Client: My target is a bacterial protein annotated as containing a putative restriction endonuclease domain. Where does the minibinder sit on it?

The target sequence: MGLAEFERKKEEKINGVIYDMSPAPSYQHGIINSNIHTAIKQGLKGSICIVSIENLDFRYHPEVSDDYVCPDVMVLCDRKHLKGGTYSGVPGFVLETLSPSSAKRDRTEKKDIYEAAGVEEYWIVSPQGAVEIYYLKNGKYVLEHSYILQSDREEEDYNADTLIRLKGFPHITMTLSEIFEGTE

The starting binder: SPAERRAELRAQLRAEDERILDEVAGLDFKSPEGRRKFRQAIGRLAELYHAVSDARSAASADEAERRRRQ

This is the structural model for those sequences.
Amino acid sequence: MGLAEFERKKEEKINGVIYDMSPAPSYQHGIINSNIHTAIKQGLKGSICIVSIENLDFRYHPEVSDDYVCPDVMVLCDRKHLKGGTYSGVPGFVLETLSPSSAKRDRTEKKDIYEAAGVEEYWIVSPQGAVEIYYLKNGKYVLEHSYILQSDREEEDYNADTLIRLKGFPHITMTLSEIFEGTE
Amino acid sequence: SPAERRAELRAQLRAEDERILDEVAGLDFKSPEGRRKFRQAIGRLAELYHAVSDARSAASADEAERRRRQ
Repeated sequence: MGLAEFERKKEEKINGVIYDMSPAPSYQHGIINSNIHTAIKQGLKGSICIVSIENLDFRYHPEVSDDYVCPDVMVLCDRKHLKGGTYSGVPGFVLETLSPSSAKRDRTEKKDIYEAAGVEEYWIVSPQGAVEIYYLKNGKYVLEHSYILQSDREEEDYNADTLIRLKGFPHITMTLSEIFEGTE
Repeated sequence: SPAERRAELRAQLRAEDERILDEVAGLDFKSPEGRRKFRQAIGRLAELYHAVSDARSAASADEAERRRRQ
């Protein structure tokens, strides 16, 4: 029995329906997740909060269903709700990097899930160079910031050095260029 | 009615969230025109999110007013 035979694709269960990552996302998807995860992990050193990447299930209705999603990146601070491969507390931050197989869910069902659960900050990142940042205000999301990377210094809309800060963790910062580093 | 207005706004928001996938998929983010069209699409979406938020605040005020009129 080889270890390679136990490799599993990421799955999600929403209203009883199982979804998988088929087709697999592009290489830019993993690089973006890694860049953002790294910046957040550096800023959480010494904190009770930790940041996961692509491997923890968020159980958003633990009292009533077995439904779960698997955020690309999430920050969690309620360690007593972290058990095995699942988290049943409320993440303070969630990132989804778009892929063809998941983009509709990330914008619709999953956005509704994170909103209803009380996730204070939700990012949708397009591998083409766009970032959408949603904040929870009075129980509902507002699209607070949006960016599209322009890395050519000679262009009027140059913004690669724009500093982006996590609302709930304001000492954690990264630039647009850092988010997309390695994807060109 | 206010409730009907809120439902209409949420339906528009959902439709725009779904529509933005197709609208931006063909854009060239390296061109000024592609970036301009993306900013326009995302701007419409942001406006809808704010409109939904404003309508919810108005509904809460209306509910409080109805309770006082009993």

Consultant: Its two helices cover a charged helical stretch of the target, from K104 to E115, and neighbouring strands bearing Y141, L143 and I148. Every structure and binding effect we discuss is computed, not measured.

Client: What about changing the binder's R to K at position 14 and I to L at position 20?

Consultant: In the first helix, R14 forms a salt bridge with target D112 and touches T108, while I20 rests against target R107. The mutant scores far below the start. It has no reliable pose, so contacts cannot show which mutation matters.

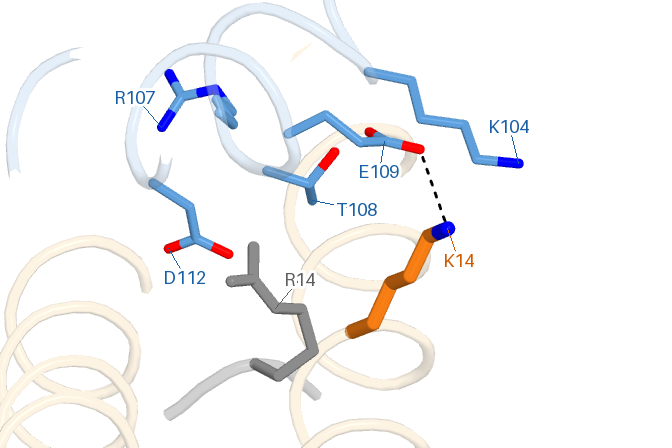
R to K at position 14 near target T108 and D112, with the old side chain gray, the new one orange and target residues blue. Each close-up shows one of several predicted models, with close polar atoms joined by dashes; the text counts only contacts that most of the models share.

Client: And I to Q at position 20 with S to W at position 53?

Consultant: I20 leans on target R107, and S53, in the second helix, grazes target V142. This is a large predicted loss, with no dependable placement. Both mutants that replace I20 fare badly, but neither isolates it.

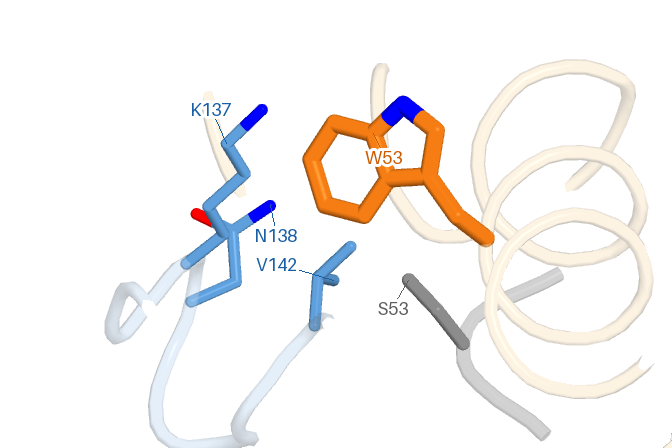
S to W at position 53, near target K137, N138 and V142.

Client: What does F to V at position 29 do?

Consultant: F29, in the loop between the helices, lies against target Q128 and I148. The mutant is predicted to bind worse. Valine reaches only Q128, and binder I42 loses target L143 and S146. A short, beta-branched side chain may suit this loop poorly.

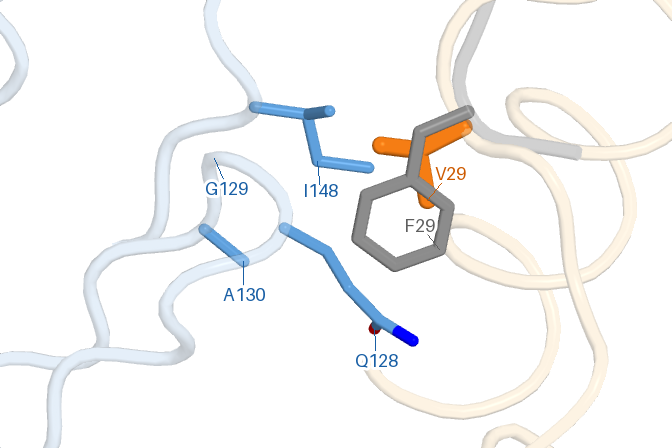
F to V at position 29, beside target Q128 and I148.

Client: How about D to Q at position 17 with R to V at position 56?

Consultant: D17 pairs with target R107 and K111; R56 hydrogen-bonds to the target's N138 backbone and touches K140. This mutant scores below the start. The binder shifts, Q17 meets target T108, and V56 makes no lasting contact. Losing either set of polar interactions could be responsible.

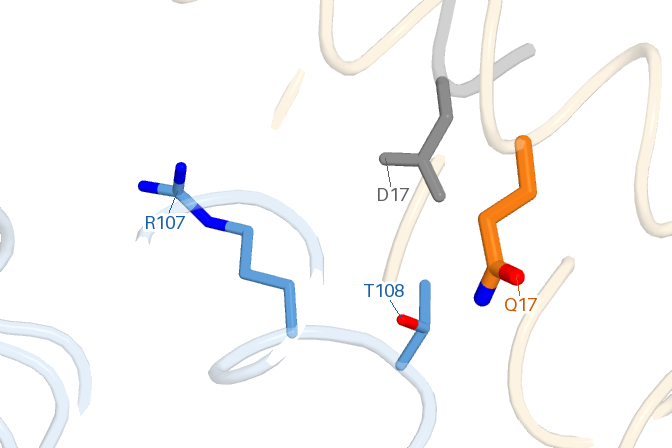
D to Q at position 17 near target R107 and T108, with the old binder overlaid on the new pose.

Client: And R to N at position 56 with S to D at position 57?

Consultant: R56 holds target N138 and K140, while S57 has no regular partner. The pair is a predicted gain and becomes the current lead. N56 keeps both contacts and D57 adds a hydrogen bond to N138, so short polar side chains seem to fit this target loop.

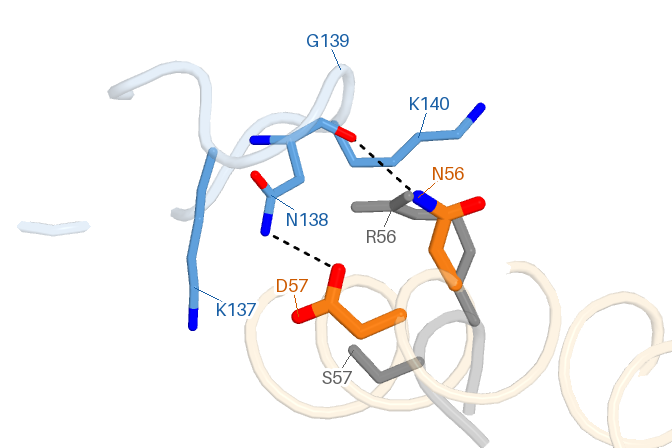
R to N at position 56 and S to D at position 57, by target N138 and K140.

Client: What about R to P at position 35 with H to F at position 50?

Consultant: In the second helix, R35 pairs with target D157 and touches I148 and Q150; H50 rests on target V142. The mutant is a far poorer predicted binder, with no trustworthy pose. Proline removes the charge and may distort the helix, though F50 could also contribute.

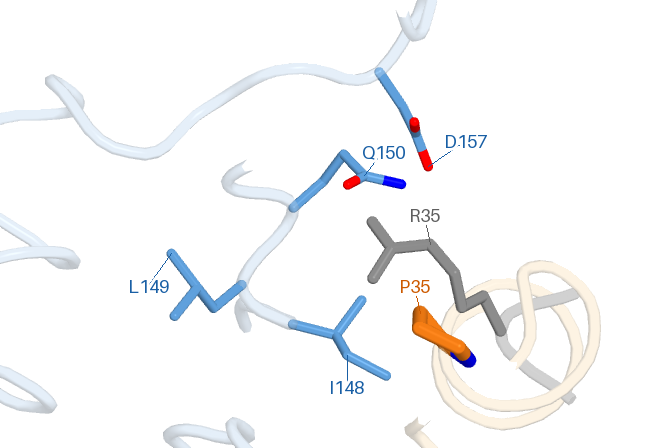
R to P at position 35, overlaid on the earlier pose near target I148, Q150 and D157.

Client: What happens with L to R at position 13?

Consultant: L13, in the first helix, has no consistent target contact. The mutant scores above the current lead and replaces it. R13 forms salt bridges with target D112 and E115, probably helping because its long, positive side chain reaches this acidic pair.

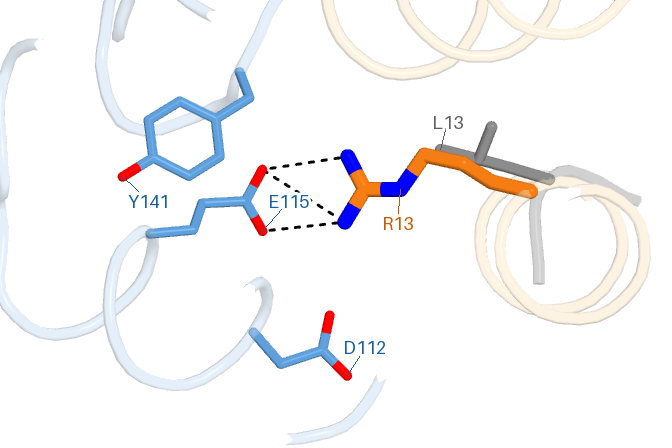
L to R at position 13, with target D112 and E115.

Client: And R to K at position 13 with R to Y at position 39?

Consultant: R13 bridges that acidic pair, and R39 pairs with target D157. The predicted loss is large. In a shifted pose, K13 has no stable partner, binder D17 loses target K111, and Y39 lies along target S146 to I148, hydrogen-bonding to the I148 backbone. The new contacts apparently cannot replace the lost salt bridges.

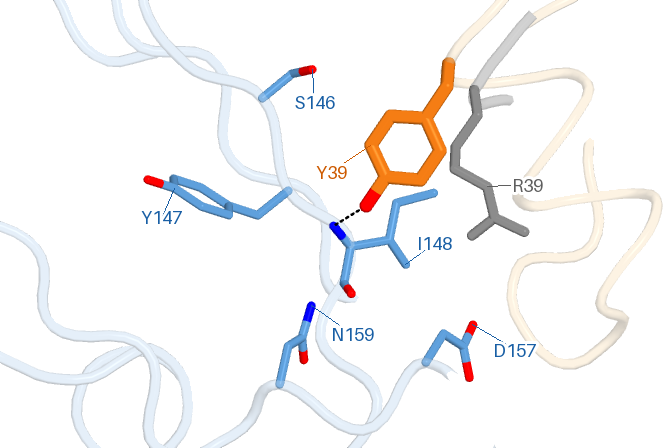
R to Y at position 39, near target S146, Y147, I148 and D157.

Client: How about R to D at position 10 with D to E at position 17?

Consultant: R10 only brushes target K140, while D17 pairs with target R107 and K111. This scores far below the current lead. D10 finds no partner, E17 hardly reaches either basic residue, and binder R13 loses both salt bridges. Glutamate may be too long here, or D10 may be repelled by the target's acidic pair.

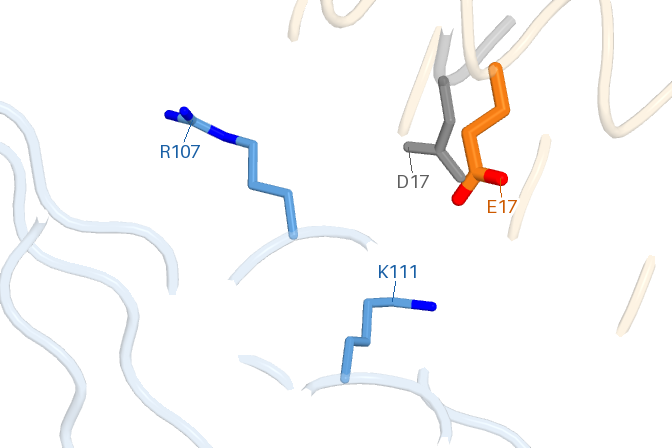
D to E at position 17 near target R107 and K111, with the old binder overlaid on the new pose.

Client: What of F to Y at position 29 with H to F at position 50?

Consultant: F29 touches target Q128, A130 and I148, and H50 touches target V142. The mutant is predicted to bind far worse and cannot be placed reliably. F50 appears in two large losses, which makes it suspect, though it is not isolated.

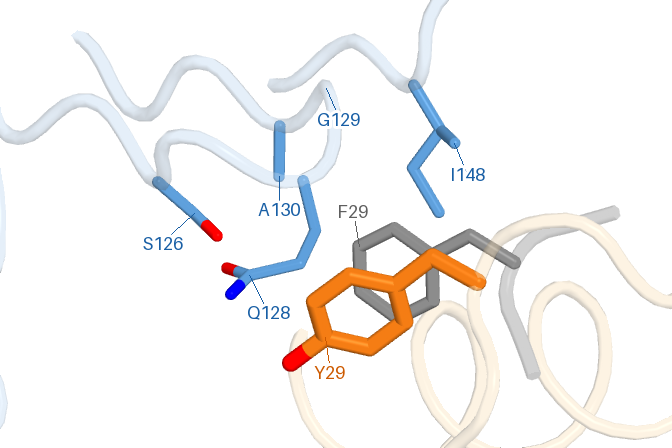
F to Y at position 29, near target Q128, A130 and I148.

Client: And F to Y at position 38?

Consultant: F38, in the second helix, sits against target A130 and I148. The mutant scores about level with the current lead, which stays. Tyrosine keeps both contacts and hydrogen-bonds to target E132, perhaps only repaying the cost of taking its hydroxyl out of water.

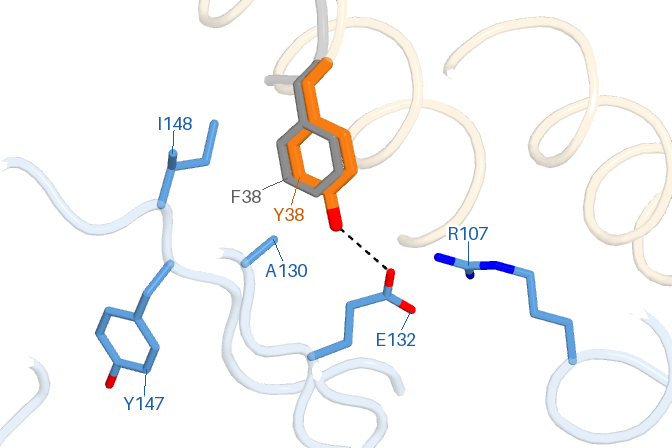
F to Y at position 38, with target A130, E132 and I148.

Client: What about L to A at position 21 with F to L at position 29?

Consultant: L21 touches target A103 and K104; F29 covers target Q128, A130 and I148. This is a better predicted binder and becomes the current lead. A21 nestles against target K104 and R107, L29 touches Q128 and bonds to it through its own backbone, and binder R10 gains salt bridges to target D112 and E115. Smaller side chains may let the binder settle differently, but neither mutation earns the credit alone.

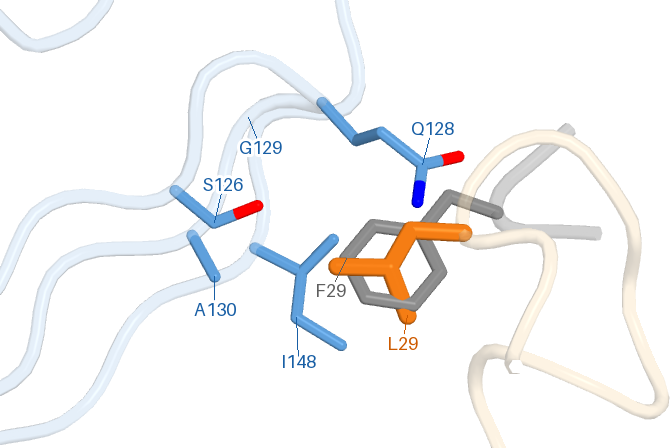
F to L at position 29, near target Q128, A130 and I148.

Client: How does I to M at position 42 fare?

Consultant: I42, in the second helix, now only skims target R107, E132, L143 and S146. Predicted binding is essentially unchanged, so isoleucine stays. Methionine sits more closely against the last three, but binder R35 loses a hydrogen bond to the target's I148 backbone, possibly offsetting that.

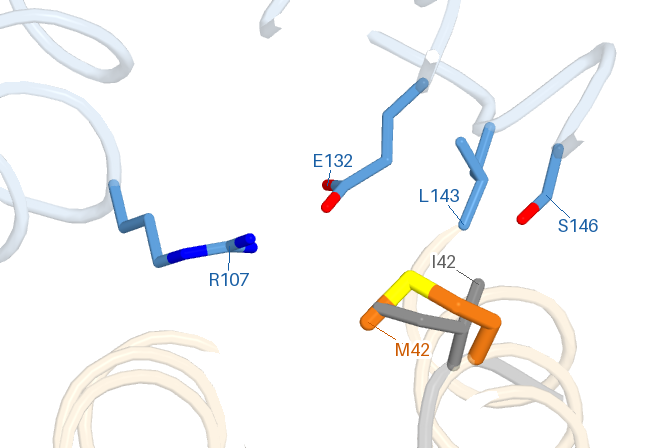
I to M at position 42, among target E132, L143 and S146.

Client: And A to Y at position 21 with L to S at position 27?

Consultant: A21 touches target K104 and R107, and the backbone of loop residue L27 bonds to target Q128. The result is a predicted loss. Y21 lies against target A103 and K104, while S27 loses touch with the target. Bulk at 21 or a looser loop could explain it.

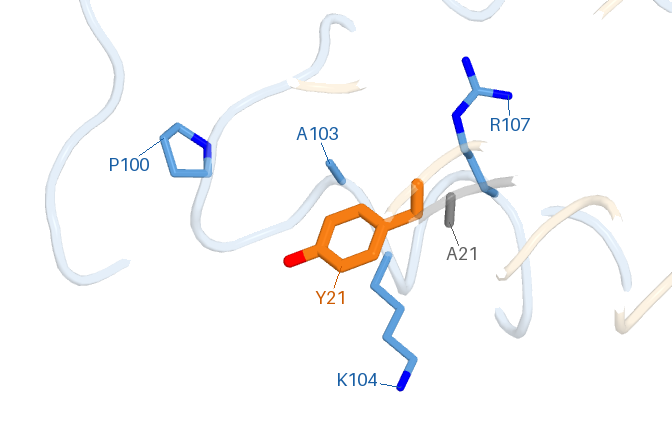
A to Y at position 21, near target A103, K104 and R107.

Client: What about R to E at position 10 with R to K at position 13?

Consultant: Both arginines pair with target D112 and E115, and R10 also sits near the like-charged target K140. The mutant scores about the same, and the current lead stands. E10 pairs with K140, and K13 keeps only E115. Turning repulsion into attraction may compensate for the lost bridges.

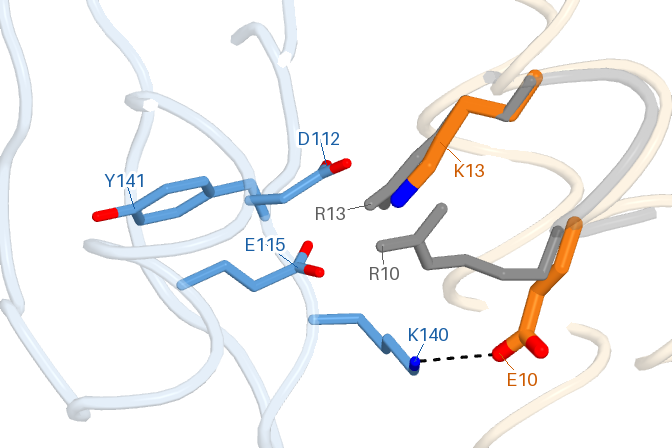
R to E at position 10 and R to K at position 13, with target D112, E115 and K140.

Client: And D to W at position 17?

Consultant: D17 pairs with target K111, though it lies near the like-charged D112. The mutant is predicted to bind much worse. Tryptophan spreads over target R107, T108, K111 and D112, but the salt bridge goes, as do those of binder R10. A bulky neutral ring probably disrupts this charged network.

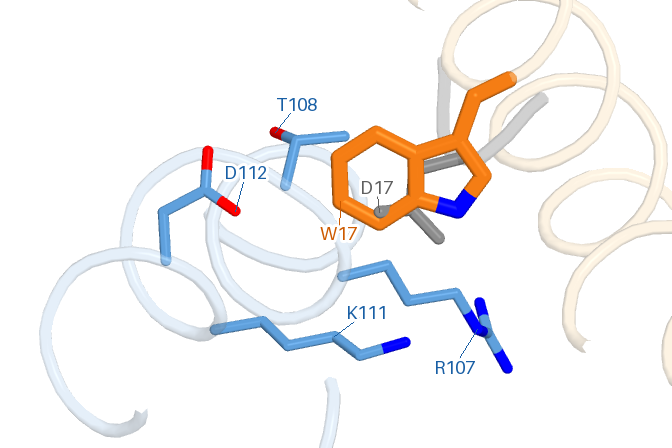
D to W at position 17, among target R107, T108, K111 and D112.

Client: Which design comes out best overall?

Consultant: The one carrying R13, A21, L29, N56 and D57, which is predicted to bind far better than the start and has a confidently modelled interface.

Its sequence: SPAERRAELRAQRRAEDERIADEVAGLDLKSPEGRRKFRQAIGRLAELYHAVSDANDAASADEAERRRRQ

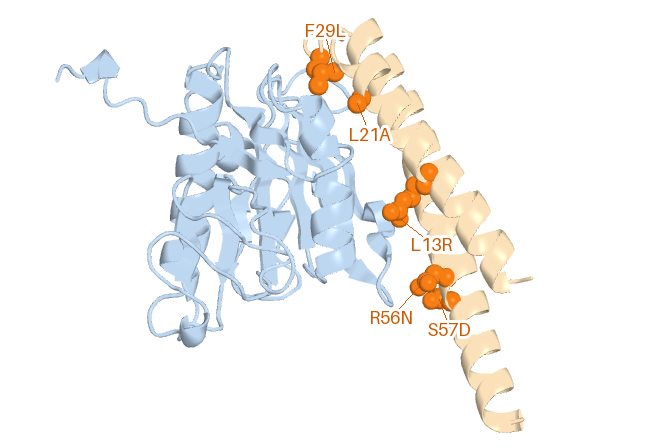
The final complex, with the target pale blue, the binder pale orange and side chains that differ from the start as orange spheres.

Client: So what does this target want from a binder?

Consultant: On the first helix, the predictions favor matched charges: arginine at 13 facing target D112 and E115, supported by R10 and R14, and aspartate at 17 facing target K111. They also favor alanine at 21 together with leucine at 29, with the loop backbone bonding to target Q128.

On the second helix, they favor keeping R35 and R39 beside target D157, an aromatic ring at 38 over target A130 and I148, and short polar residues at 56 and 57 beside target N138. Binder Y49 sits against target K111, Y134 and Y141, though no mutant tests it.

They argue against tryptophan at 17 and valine at 29. Proline at 35, phenylalanine at 50, replacing I20 and other changes at 17 also look unfavorable, but that evidence comes only from paired mutations.